The target was an ATP-binding protein from Bacillales, possibly just one domain of it. Its binding site lay mainly along β-strands, where aromatic and aliphatic side chains sat among charged ones.

The target had this sequence: MKFTLNVNPDTQAIAFVDQVMDNYANVYNLPYKKELRFVVHELVINAVEAMGKIDACSEKEIQIHVYQSNEEIKVTVTDEAKGIAENDWDKVLQYDLNELDYSDRGRGLFFVKNMVDDIWFEHISETKFLVGISKKIYINEGL

The binder, a nanobody, started from this one: DVQLVESGGGLVQPGGSLRLSCAASESISKFFVMAWYRQGPGEQRELVAVIILGGITEYADSVKGRFTISRDNAKNMVYLLMSNLRPEDTAVYYCNRGMRLPWGQGTQVTVSS

Backbone model:
């Protein structure tokens, strides 16, 4: 099972993706419905907020890819903003809530990391940034 | 440290086809992104095609419908099948797992009449 959403970088798109992910999780009776909803919501919010900081984003989109096998679910979110600098990838995943001056992109990724099996980042191009997650859906397959 | 070696480039006439290969020194099954980039004379390096774990593919508008990226995890290979080649496709082509240093030597594709 796989599908792709191409959405505008706005708050209506966040709500739309939420509804799609809810419907998908229900139709396929996925074991981690609430976690999946939270994770994708956080990734899309981060992308929408980052896209709001760039000029001329009217022709730009956010791409969400969902892939499901028998063993796992994978989700990628790709935006056209600057992304997270490679030096900061560890920080956004290990961020202590007591860090006082954290104002950069990536808030919520600490919680996402704790709800998924893997999370990764890639600068696909100078203008495209990808955040991806995977979640195992069969305990005896992933432990 | 993964080594990625590009091959399969050459001189071809407009409308021709080539298949580029990217051989990895270790398993690529763990890499979530594999991509082909190209750099033409005096140009910046640009993304051509990307394949995400799960087989989802994306292409630059200039190559959609003409190029196909694929991966064979069992052989540790990534491919770029190029069809209906045009002079503007002339470039050095690079395989990588995102815009990560270092880049390989690449493979030269030259399309000339």

Every complex described here was modelled, and every outcome was predicted from those models rather than measured. Numbering runs sequentially along each chain, without an antibody scheme.

At the start, the binder's CDR1 loop placed Phe32 against the target's Trp120, and CDR2 lay over the target's His65, Lys74 and Leu130. In CDR3, Met99 made a backbone hydrogen bond with the target's His123, while Arg100 formed a salt bridge with its Glu122. The framework joined in through Tyr37 and Leu47, around the target's Ile124.

The first variant, Gly54→Asp in CDR2, ranked about level with the start. Glycine had only grazed the target's Lys2 and Tyr67, whereas aspartate lay against Tyr67 and hydrogen-bonded to it. Meanwhile the binder's Glu58 lost its hydrogen bond to the target's His65, perhaps cancelling the gain. The starting sequence remained the working design, the one on which the next variant was built.

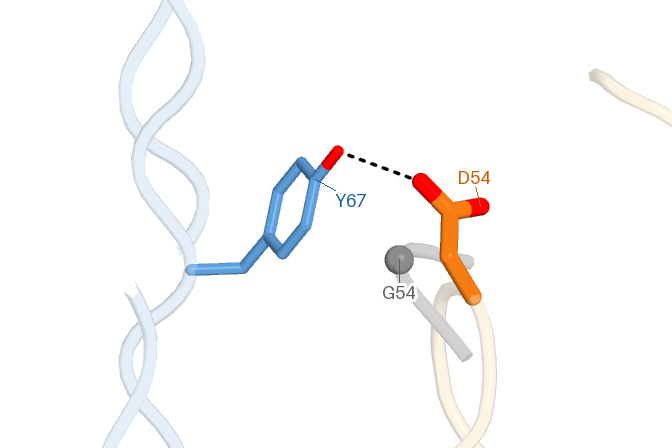
Gly54→Asp is shown beside Tyr67, with the old side chain gray, the new one orange and the target's residue blue. Throughout, dashed lines are the polar contacts of just the one model drawn; some don't hold up in repeat predictions, and the text doesn't count them.

With Phe32→Arg in CDR1, predicted binding was stronger. Arginine kept phenylalanine's contact with the target's Trp120 and added a salt bridge to its Asp118, although the binder's Val33 slipped off the target's Leu130. A long, positively charged side chain can lie along an aromatic ring while reaching an acid, which probably explained the gain. Arg32 entered the working design.

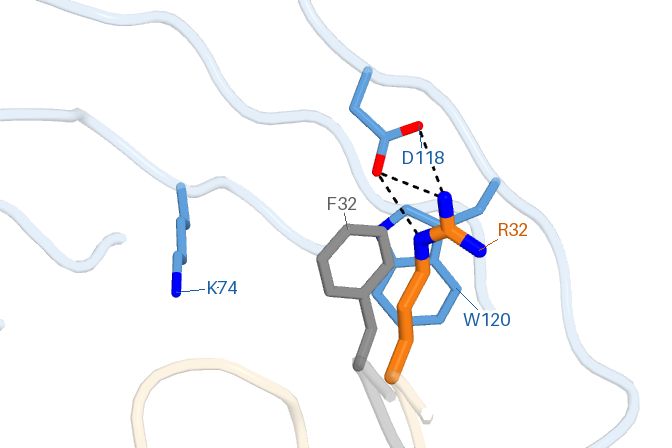
Phe32→Arg appears with the target's Lys74, Asp118 and Trp120.

Gly98→Leu in CDR3 ranked far lower. Glycine had made only glancing contact with the target's Glu122 and His123, and with leucine the binder could not be placed reliably. That left no new contacts to interpret, but the loop may have needed glycine's small size or backbone freedom. Gly98 stayed.

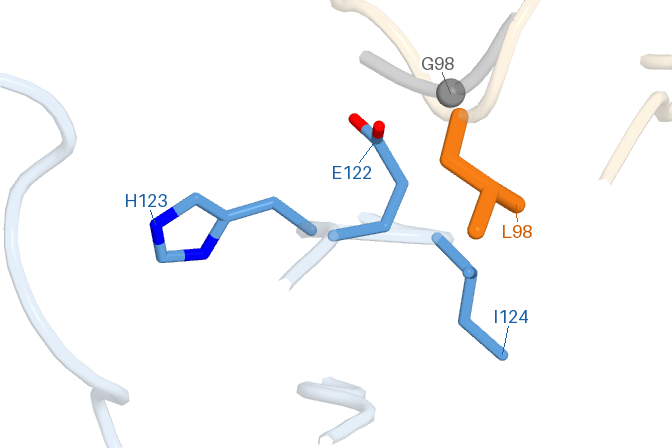
Gly98→Leu is laid onto the earlier pose, by the target's Glu122, His123 and Ile124.

Glu58→His in CDR2 made the nanobody much less likely to bind, by the model. Glutamate had rested against the target's His65 and hydrogen-bonded to it, while the variant yielded no trustworthy complex. A ring in place of a flexible acid may have been a poor partner for that histidine, and the substitution was dropped.

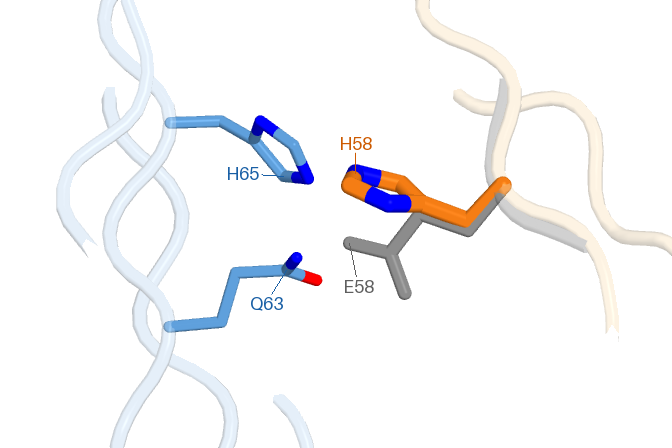
Glu58→His is overlaid on the earlier pose, near the target's Gln63 and His65.

Gly55→Phe, also in CDR2, was expected to help. Where glycine had made no consistent contact, the new ring settled against the target's Tyr67, plausibly burying aromatic surface on both sides. Elsewhere, the binder's Leu47 gained contact with the target's Ile124, Leu53 reached its Trp120, and Arg100 formed a salt bridge with its Glu86, so the benefit may have extended across the interface. The working design now carried Phe32→Arg + Gly55→Phe.

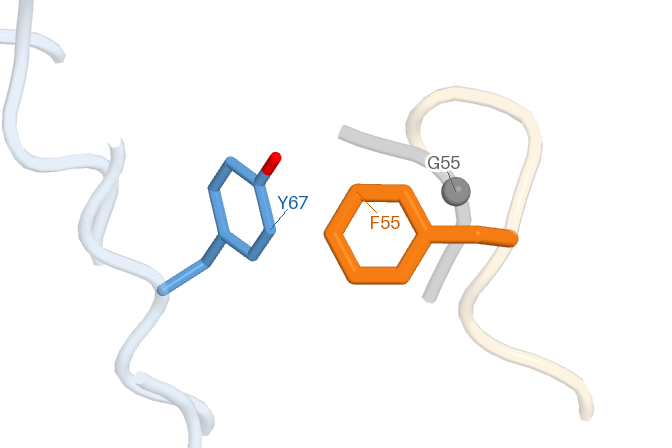
Gly55→Phe is drawn with the target's Tyr67.

Next door, Ile56→Pro weakened predicted binding. Isoleucine had leaned on the target's His65, and proline touched its Lys2 instead. The binder's Phe55 picked up the target's His65 and Lys74, and Tyr37 its Ile124, but the binder's Leu53 came away from both Lys74 and Trp120. Proline restricts the backbone and may have bent CDR2 into a poorer fit. Ile56 was retained.

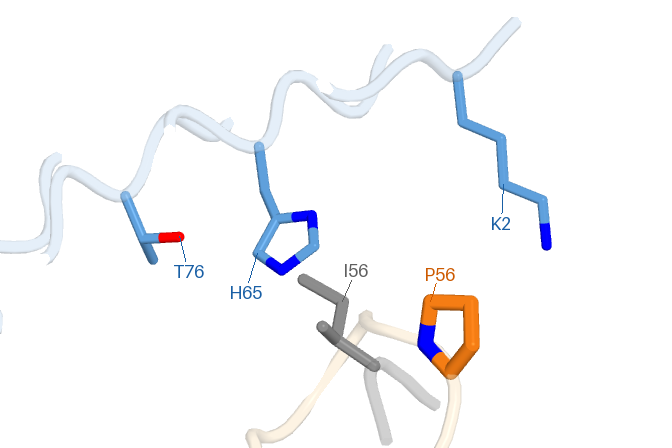
Ile56→Pro is seen with the target's Lys2, His65 and Thr76.

Gly98→Lys was predicted to be very harmful. Glycine's faint contact with the target's Glu122 and His123 gave way to a complex too uncertain to read. A positive charge might have seemed suited to Glu122, but lysine fared like leucine, suggesting that space or loop shape mattered more. The variant was set aside.

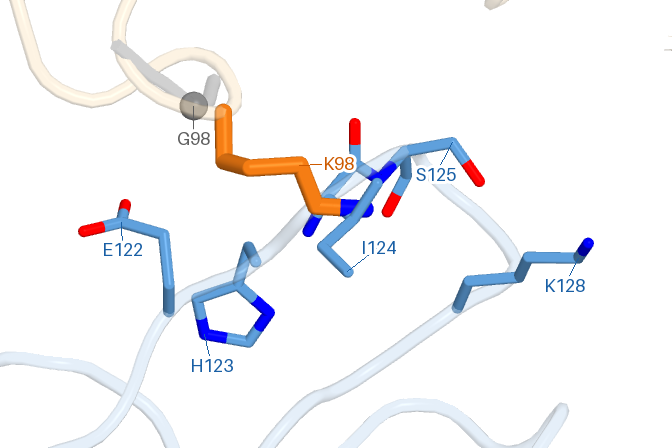
Gly98→Lys is placed on the earlier pose, among the target's Glu122, His123, Ile124, Ser125 and Lys128.

Ile52→Tyr in CDR2 ranked lower than the working design. Tyrosine kept isoleucine's contact with the target's Leu130 and extended to its His65 and Ile124, while other CDR2 residues newly reached its Lys2, Gln63 and Thr76. However, the binder's Val33 left the target's Trp120, and Arg100 lost its salt bridge to the target's Glu86. The larger ring may have shifted the binder at the expense of more useful interactions, and isoleucine stayed.

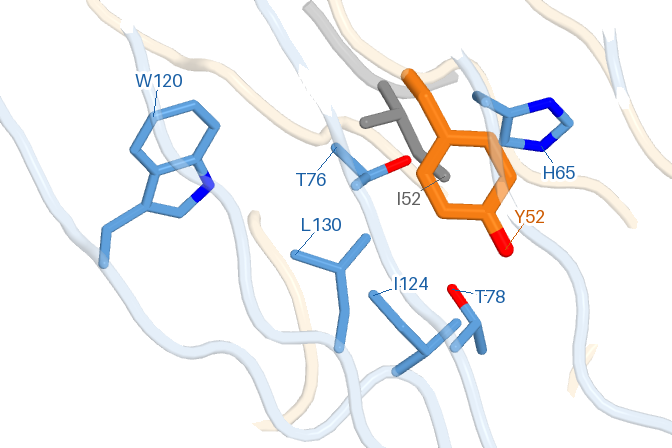
Ile52→Tyr is shown amid target residues including His65, Trp120, Ile124 and Leu130.

Met99→Trp in CDR3 strengthened predicted binding. The backbone hydrogen bond to the target's His123 survived, as did packing against His123 and Ser125, while the side chain exchanged contact with the target's Ile124 for Glu126. The broad, rigid indole may have covered the end of this strand better than flexible methionine did. Trp99 joined Arg32 and Phe55 in the working design.

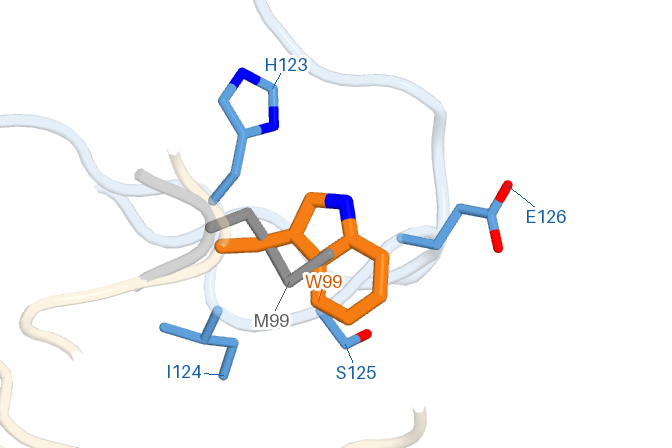
Met99→Trp appears alongside the target's His123, Ile124, Ser125 and Glu126.

Leu53→Arg in CDR2 was expected to hurt badly. Like leucine, arginine lay against the target's Lys74 and Trp120, and it even formed a salt bridge with Asp118. But it brought positive charge close to Lys74, and that repulsion was a likely cost. The binder's Val33 and Ile52 also lost the target's Trp120, and Val50 lost its Ile124. Leucine was kept.

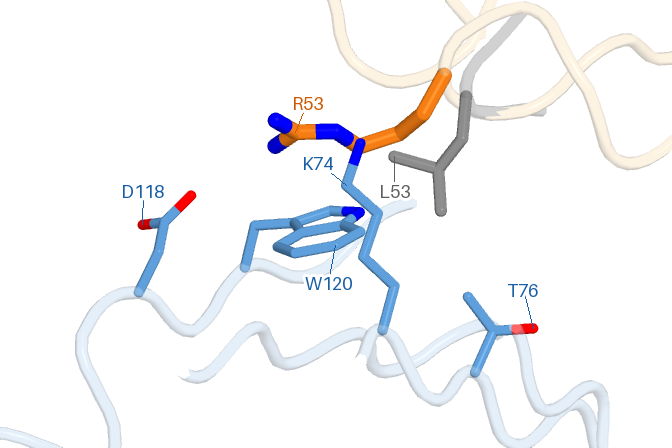
Leu53→Arg is drawn with the target's Lys74, Thr76, Asp118 and Trp120.

By the model, Ile56→Glu was less likely to bind. Glutamate preserved the contact with the target's His65 and gained a salt bridge to its Lys2, while the binder's Val50 parted from the target's Ile124. Pulling a charge out of water has a price, which this pairing may not have repaid. The working design kept isoleucine.

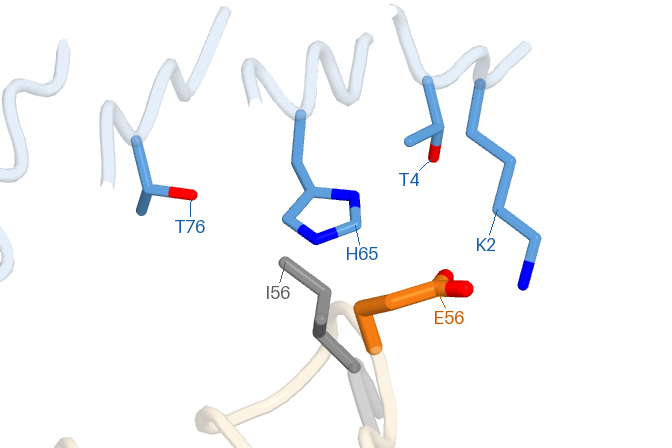
Ile56→Glu is seen near the target's Lys2, Thr4, His65 and Thr76.

Leu53→Glu left predicted binding essentially unchanged. Glutamate still lay against the target's Lys74 and Trp120, now with a salt bridge to the former and a hydrogen bond to the latter, and the binder's Trp99 reached the target's Ile124. The contrast with arginine supported the idea that this spot disfavored positive charge. Still, the polar bonds offered no evident advantage over leucine, which remained.

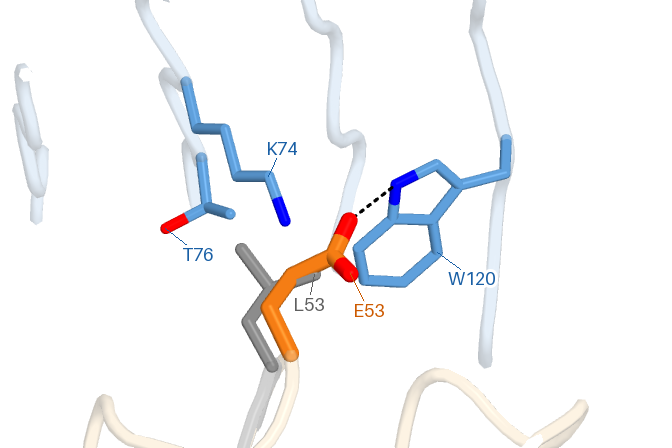
Leu53→Glu is shown with the target's Lys74, Thr76 and Trp120.

With Gly98→Glu, predicted binding was far weaker. Glycine had just brushed the target's Glu122 and His123, and the variant again had no dependable binding arrangement. Repulsion from Glu122 was conceivable, but nonpolar, positive and negative replacements had all fared alike, so the loss of glycine itself was the simpler explanation. The substitution was discarded.

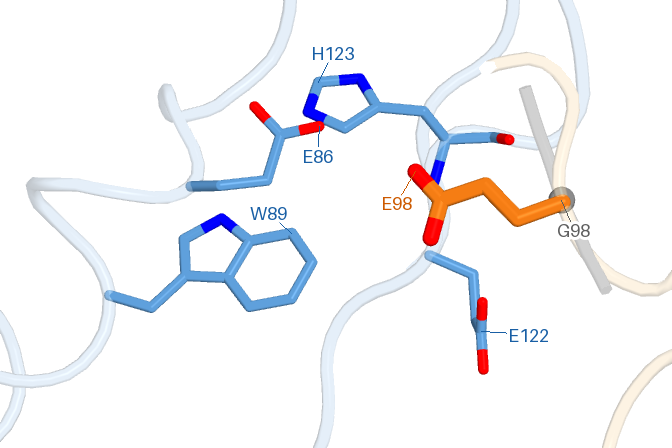
Gly98→Glu is superimposed on the earlier pose, with the target's Glu86, Trp89, Glu122 and His123.

Phe55→Tyr was predicted to be harmless, though without benefit. Either ring rested on the target's Tyr67, suggesting that the shared aromatic surface mattered more than the hydroxyl. The binder's Leu53 lost touch with the target's Lys74, and Glu58 lost its hydrogen bond to the target's His65, at no apparent net cost. Phe55 stayed.

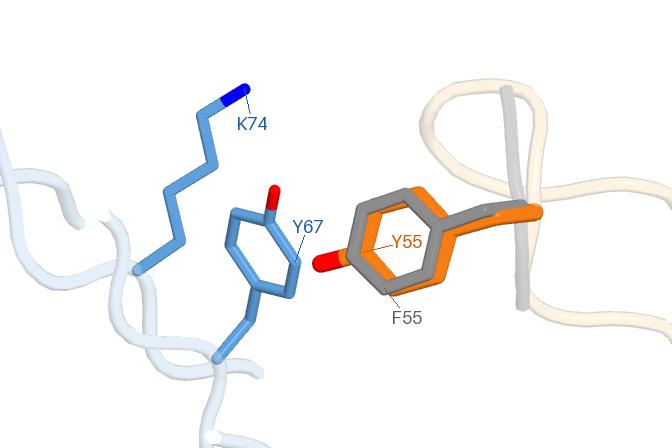
Phe55→Tyr appears beside the target's Tyr67 and Lys74.

Glu58→Asp ranked about the same as the working design. The shorter acid gave up the hydrogen bond to the target's His65 and merely skimmed its Lys128. That bond therefore seemed dispensable, and histidine's large predicted penalty here more likely came from its ring or the missing negative charge. Glu58 was retained.

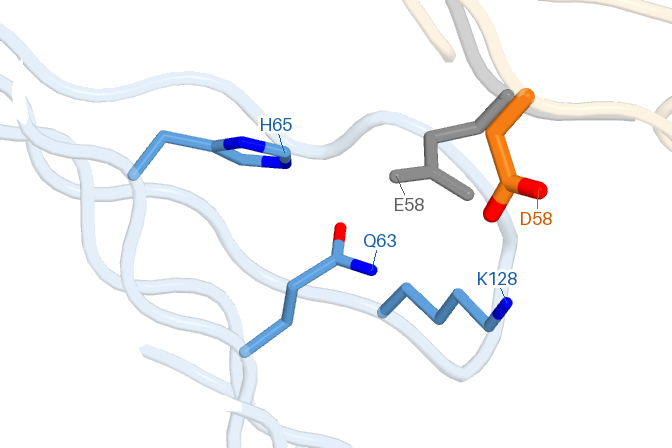
Glu58→Asp is drawn near the target's Gln63, His65 and Lys128.

Val33→Ile in CDR1 made no appreciable difference to predicted binding. Both side chains touched the target's Trp120, Glu122 and Ile124, although in the variant the binder's Val50 lost contact with Ile124. The extra carbon was apparently accommodated without reaching anything new, and valine remained.

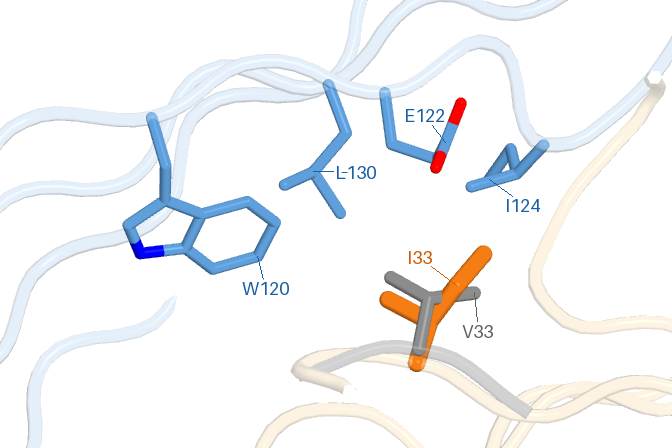
Val33→Ile is shown among the target's Trp120, Glu122, Ile124 and Leu130.

The best design overall was Phe32→Arg + Gly55→Phe + Met99→Trp. It ranked far higher than the start, and its interface was modelled with confidence.

Its sequence was: DVQLVESGGGLVQPGGSLRLSCAASESISKFRVMAWYRQGPGEQRELVAVIILGFITEYADSVKGRFTISRDNAKNMVYLLMSNLRPEDTAVYYCNRGWRLPWGQGTQVTVSS

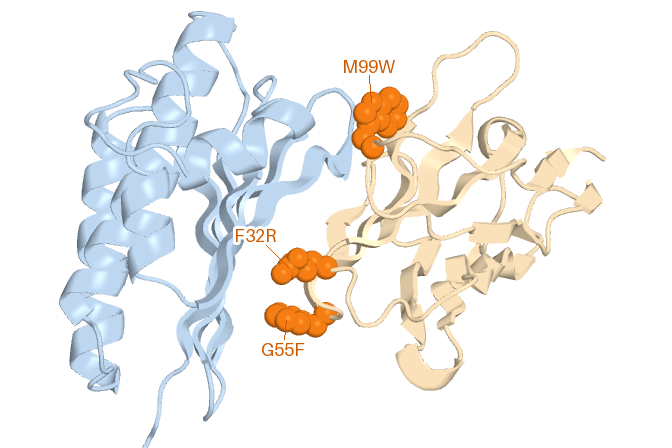
The whole final complex shows the target in pale blue and the binder in pale orange, with the side chains of Arg32, Phe55 and Trp99 as orange spheres.

So what did this target want from a binder? The predictions favored a long, positive side chain at binder position 32, spanning the target's Trp120 and Asp118, and an aromatic ring at 55, either phenylalanine or tyrosine, against its Tyr67. At 99 they favored tryptophan, with the backbone bonded to the target's His123. Aliphatic residues at 33, 52, 53 and 56 suited the surface in between, though glutamate served equally at 53, and either acid served at 58. The binder's Tyr37 bonded to the backbone of the target's Ile124, and Arg100 paired with its Glu86 and Glu122, but neither was varied.

The predictions argued most strongly against replacing the binder's Gly98, against histidine at 58, and against arginine at 53, beside the target's Lys74. They also disfavored tyrosine at 52 and proline or glutamate at 56. A new salt bridge or hydrogen bond was not enough by itself, and the favored substitutions reached a nearby target residue while leaving most of the existing interface in place.